Changing a minibinder against the metal binding domain of Ada

The target is the metal binding domain of Ada: MIQHSQISPEDLRSKIHSREICFGGNKQLKIYGLFSCRSGKRMKKENRVFFTDEKDALQNNYRPCGHCMREAYQQWKELIVKRKLQG

The starting binder is: QTLVERYFELEKEMDKVYEEFLKDAKKEYKKNYKGYMPYSTFKKAFLKTSKKGKEYKKLSDKSLKFLKKYYDEEDPDDDFYEKEMKYYAKLQ

Predicted structure:
């Protein structure tokens, strides 16, 4: 997880191009999603984080965006429900 | 009640309607469309045309407007960040 406020624009651009960063996230909501997501475009830089992949985001307790990643969000909810039932 | 709490209450409502949509979609698919197209193709179309699908769309639009109105009102001069994020989306 990389904070937007702690990475230079040049490094960020390079990491996105090389696919070392694939997702963005919101620290207040603990939600990750695509860079094209409409819900995240007005987010302040201080609240934005970046992840290498979905595993990185999930390990930091972020969950998929219900708008741009609806299928992943539904799958994530099912996994959380199964884990609660198994105890 | 915090802004985050209000957002998640709206999300719960969206989830309830989407679950009802999924139940309707499975019934309609099994009855009239199984064997004629993949379920994923049917579900995408049914989300746009069904009663619960249209209700979900209205709630989804409300959720996006809610975030725009309440999430980011302290600094209105963020056009630079929006352009930057559009650029990064194109790199993917």
């Amino acid at each position: 997880m990389i904070q937007h406020s702690q990475i230079s624009p040049e490094d960020l651009r390079s990491k996105i191009h090389s696919r070392e960063i694939c997702f963005g996230g919101n620290k207040q909501l603990k939600i990750y999603g695509l860079f094209s997501c409409r819900s995240g475009k007005r987010m302040k830089k201080e609240n934005r984080v970046f992840f290498t992949d979905e595993k990185d985001a999930l390990q930091n307790n972020y969950r998929p965006c219900g708008h741009c990643m609806r299928e992943a969000y539904q799958q994530w909810k099912e996994l959380i429900v199964k884990r609660k039932l198994q105890g | 009640q915090t802004l985050v709490e209000r957002y998640f209450e709206l999300e719960k409502e969206m989830d309830k309607v989407y679950e009802e949509f999924l139940k309707d979609a499975k019934k309609e698919y099994k009855k009239n469309y199984k064997g004629y197209m993949p379920y994923s193709t049917f579900k995408k179309a049914f989300l746009k045309t069904s009663k619960k699908g249209k209700e979900y769309k209205k709630l989804s639009d409300k959720s996006l407007k809610f975030l725009k109105k309440y999430y980011d009102e302290e600094d209105p001069d963020d056009d630079f960040y929006e352009k930057e994020m559009k650029y990064y989306a194109k790199l993917q």

Nothing here comes from measurement; every structure and every outcome is a prediction.

Our first mutant has phenylalanine in place of Ser63, in the binder's third helix, and it ranks about level with the start. Neither can be placed on the target with confidence, so we have no contacts to compare. The start remains our template, the best design so far, on which each change is made.

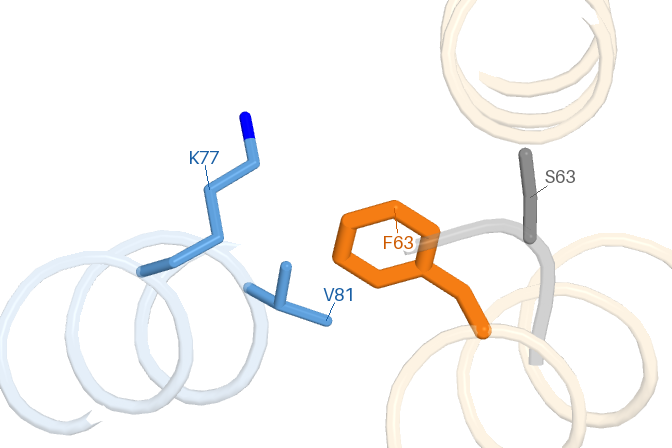
Phenylalanine in place of Ser63, with the old binder laid onto the new pose: old side chain gray, new one orange, and target Lys77 and Val81 blue. Only one of the repeated predictions is pictured each time, with dashes for its possible hydrogen bonds; the text follows the consensus of the predictions, so the two can differ.

Glutamine in place of Glu11, in the first helix, ranks worse. A negative charge is removed, but without a reliable binding mode we cannot trace the effect to a contact.

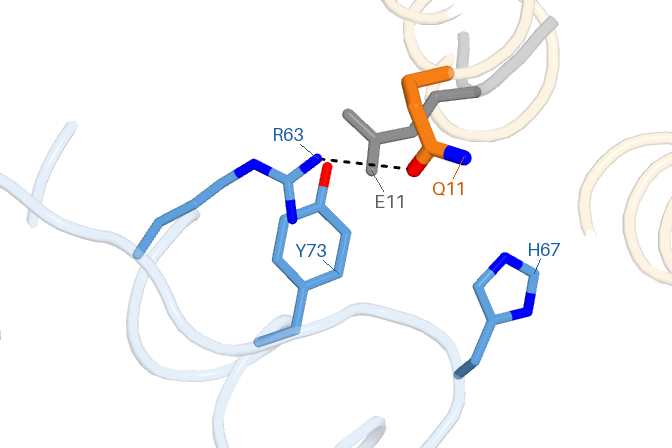
Glutamine in place of Glu11, with target Arg63, His67 and Tyr73.

Valine in place of Ala89, in the fourth helix, is computed to be roughly neutral. The binder's placement stays uncertain, and we keep alanine.

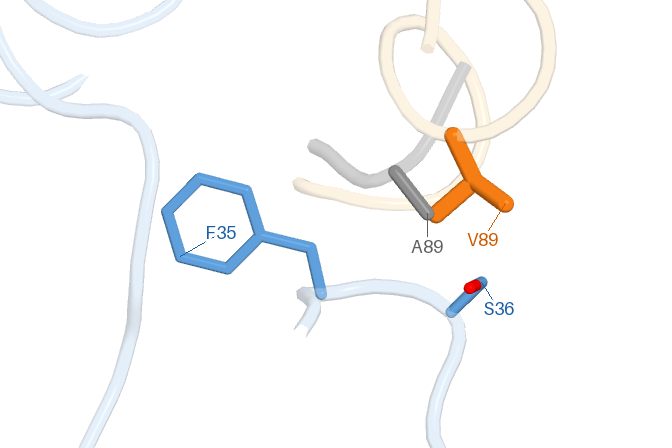
Valine in place of Ala89, with target Phe35 and Ser36.

Serine in place of Asp15, in the first helix, is disfavored by the calculation. Again an acidic group is lost, and again the models are too uncertain to show why that matters.

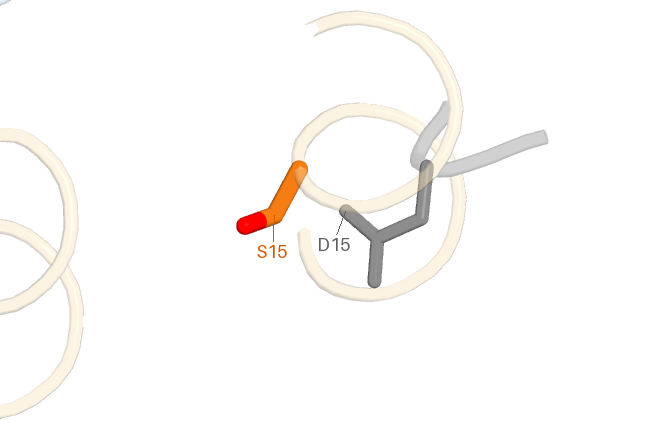
Serine in place of Asp15, with the old binder laid onto the new pose and no target residue near enough to draw.

Asparagine in place of Asp75, in the loop after the third helix, is predicted to strengthen binding. The binder now takes up a credible position, with Asn75 resting against target Lys44. Swapping a carboxylate for a neutral amide keeps the size and adds a hydrogen bond donor, though this contact alone does not explain the gain. This mutant becomes the template.

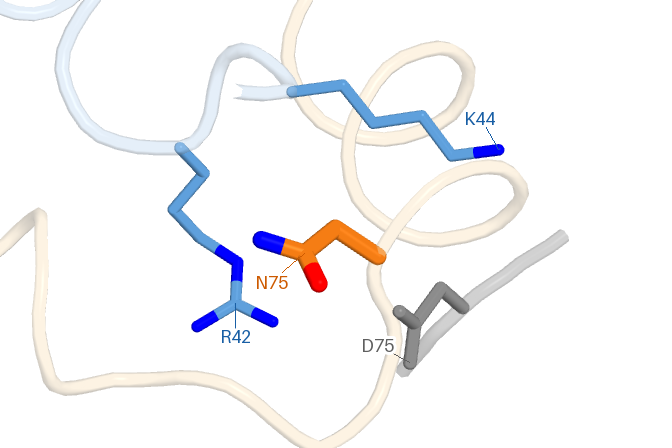
Asparagine in place of Asp75, with target Arg42 and Lys44.

With valine in place of Pro76, next along that loop, the modelled interaction gets much weaker. Proline has no lasting contact with the target, yet with valine the whole placement becomes uncertain. The cause may be indirect, perhaps a shift in the loop's shape.

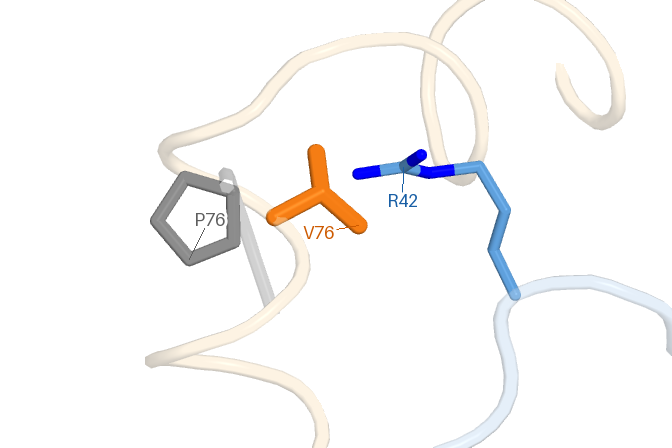
Valine in place of Pro76, laid onto the template's pose, with target Arg42.

Lysine in place of Pro76 leaves the ranking essentially unchanged. It finds no steady partner either, although binder Leu67, Glu82 and Lys86 now meet target Ser39, Arg42 and Lys41, respectively. So proline itself seems dispensable, and valine's trouble may be its branching close to the backbone. The template retains proline.

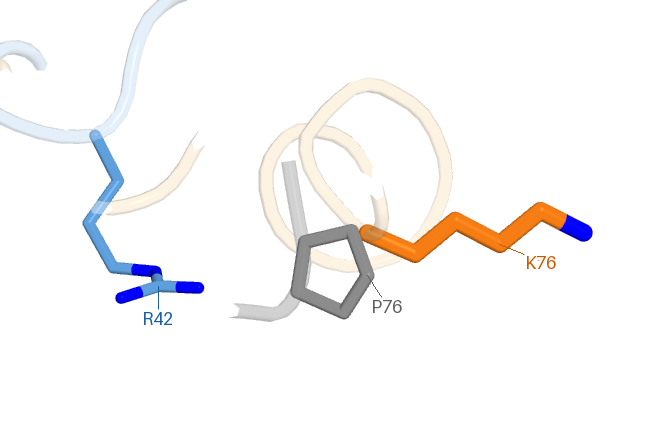
Lysine in place of Pro76, with target Arg42.

Phenylalanine in place of Leu3, early in the first helix, is computed to be strongly favorable. Leucine makes no consistent contact, whereas the ring lies against target Gln28 and Leu29. Binder Val4 also gains contact with target Gln28, binder Tyr7 with target Ile31, and binder Leu67 with target Ser39. The larger, flat side chain plausibly reaches a surface that leucine misses and seats this end of the helix. Phe3 joins Asn75 in the template.

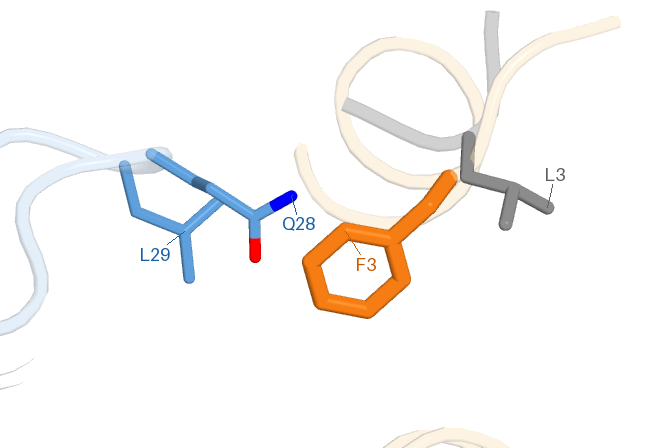
Phenylalanine in place of Leu3, with target Gln28 and Leu29.

Glutamine in place of Tyr71, in the third helix, ranks far worse. Tyrosine hydrogen bonds to target Asn26 while leaning on Arg42 and Met43. The mutant docks differently, with Gln71 against target Arg70 and making hydrogen bonds to it that involve the backbone. Glutamine offers a polar tip but no ring, which suggests that the original arrangement depends on aromatic packing.

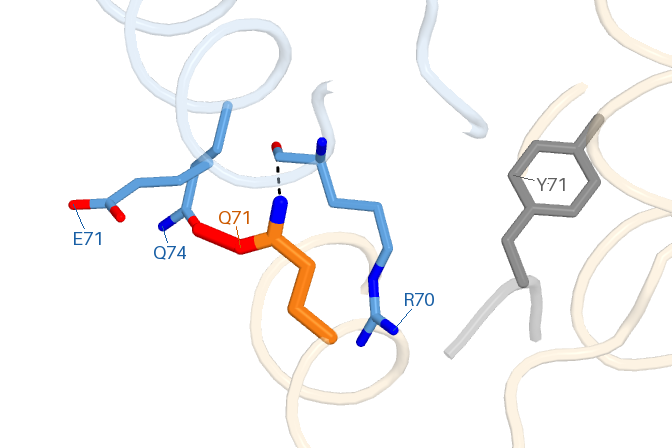
Glutamine in place of Tyr71, with the old binder laid onto the new pose, beside target Arg70, Glu71 and Gln74.

Glutamine in place of Ser60, in the same helix, is predicted to weaken binding greatly. Serine hydrogen bonds to target His67; glutamine bonds to that residue's backbone and presses against it. Meanwhile binder Phe3 and Val4 lose target Gln28, and binder Asp72 loses its packing against target Arg42. The longer side chain probably crowds a close approach and shifts the binder.

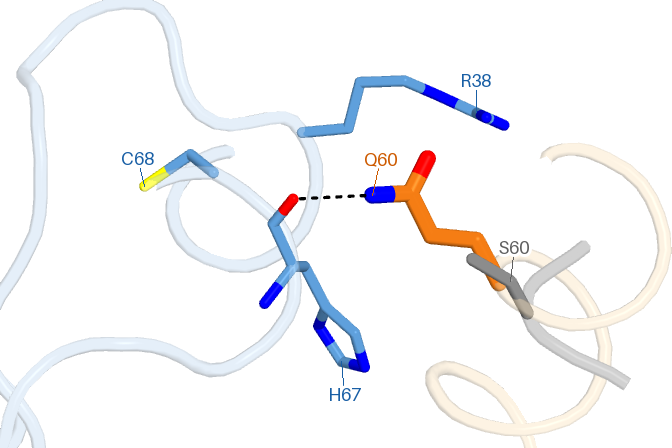
Glutamine in place of Ser60, with target Arg38, His67 and Cys68.

Tryptophan in place of Glu74, at the end of the third helix, is heavily disfavored by the calculation. Both side chains touch target Lys44, but only glutamate complements its charge. Binder Tyr81 gains contact with target Arg48, while binder Phe3 and Val4 part from target Gln28, and binder Tyr7 from target Ile31. Notice that a change can preserve its local contact and still disturb another helix.

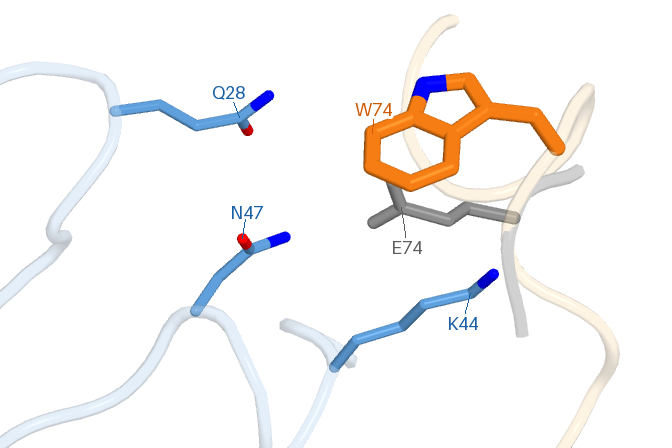
Tryptophan in place of Glu74, with target Gln28, Lys44 and Asn47.

With isoleucine in place of Tyr18, in the first helix, the modelled interaction gets far weaker. Tyrosine lies along target Arg70 and Gln74 and hydrogen bonds to target Glu71, whereas the mutant has no dependable placement. Isoleucine is shorter and lacks a hydroxyl, so it presumably suits this polar patch poorly.

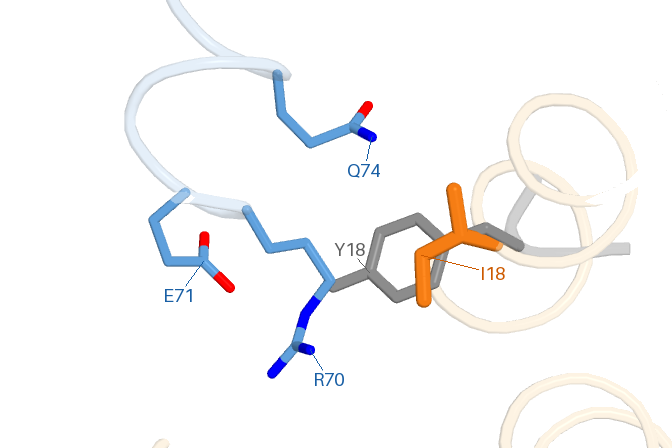
Isoleucine in place of Tyr18, laid onto the template's pose, with target Arg70, Glu71 and Gln74.

Glycine in place of Asp61, in the third helix, ranks about the same. Aspartate only grazes target Arg38 and glycine has no regular partner, so this side chain appears to contribute little. The change is not carried forward.

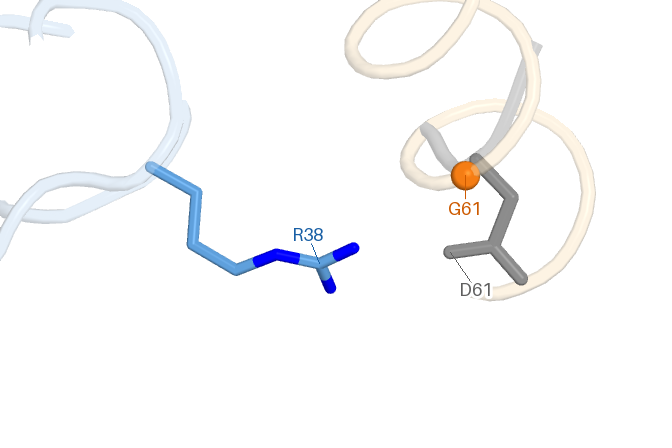
Glycine in place of Asp61, with target Arg38.

Lysine in place of Glu11, in the first helix, is computed to be strongly unfavorable. In the template, glutamate forms a salt bridge with target Arg63 and both touches and hydrogen bonds to target Tyr73. With lysine, no binding mode can be trusted. Since neutral glutamine also ranks worse in the starting binder, the negative charge itself probably matters, and lysine may add repulsion from the arginine.

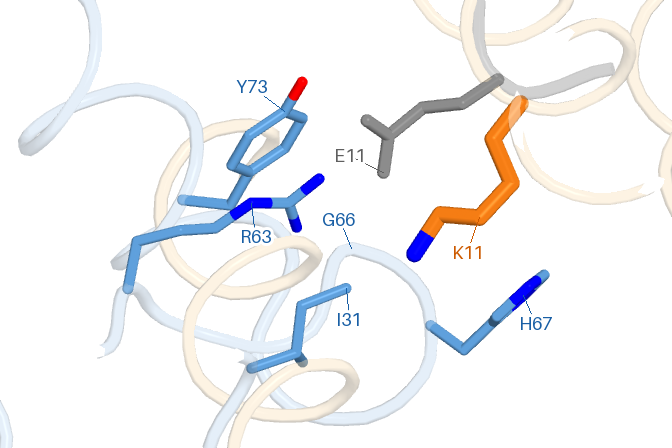
Lysine in place of Glu11, laid onto the template's pose, with target residues including Arg63, His67 and Tyr73.

Leucine in place of Glu74 is predicted to weaken binding sharply. The contact with target Lys44 disappears, binder Asn75 loses its backbone hydrogen bond to target Arg42, and binder Phe3 and Val4 leave target Gln28. Taken with tryptophan, this suggests that the site prefers a polar, perhaps acidic, side chain to a hydrophobic one.

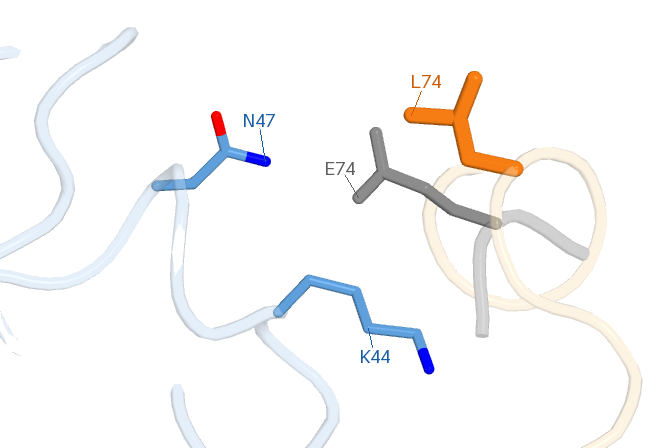
Leucine in place of Glu74, with target Lys44 and Asn47.

With tryptophan in place of Tyr81, in the fourth helix, the modelled interaction gets stronger. Tyrosine touches target His4 and Lys45, hydrogen bonding to the latter. Tryptophan instead settles among target Phe35, Lys41, Arg48 and Phe50, and binder Met85 gains contact with target Ser36. Aromatic and cationic neighbors suit a broad indole ring, which may outweigh the packing lost between binder Val4 and target Gln28, and from binder Asp72 and Glu82 to target Arg42. We keep this change.

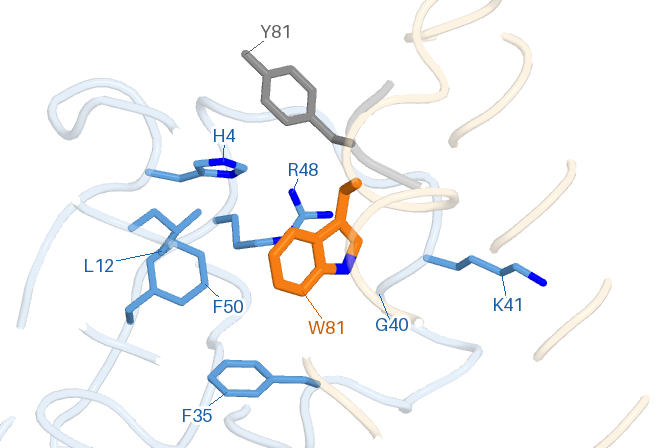
Tryptophan in place of Tyr81, with target residues including His4, Phe35, Lys41, Arg48 and Phe50.

The best design overall therefore carries Phe3, Asn75 and Trp81. It ranks far better than the start, and its interface is predicted with confidence.

Its sequence is: QTFVERYFELEKEMDKVYEEFLKDAKKEYKKNYKGYMPYSTFKKAFLKTSKKGKEYKKLSDKSLKFLKKYYDEENPDDDFWEKEMKYYAKLQ

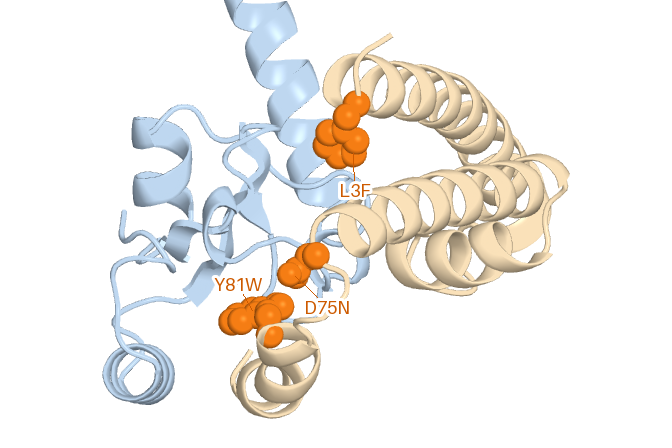
The whole final complex, target pale blue and binder pale orange, with the side chains that differ from the start as orange spheres.

So what does this target want from a binder? The predictions favor aromatic side chains at separate patches: Phe3 against target Gln28 and Leu29, and Trp81 among target Phe35, Lys41, Arg48 and Phe50. They favor tyrosine where packing and hydrogen bonding go together, with binder Tyr18 at target Arg70, Glu71 and Gln74, and binder Tyr71 at target Asn26, Arg42 and Met43.

Among the binder's polar positions, they favor acidic Glu11 facing target Arg63, small Ser60 beside target His67, and Glu74 followed by neutral Asn75 near target Lys44. Binder Asp15 also looks worth keeping, and in the final model it forms salt bridges with target Arg70 and Lys77.

For the binder, the calculations argue against removing the negative charge at 11 or 15, giving up the tyrosines at 18 and 71, lengthening the side chain at 60, putting a hydrophobic residue at 74, or placing valine in the loop at 76.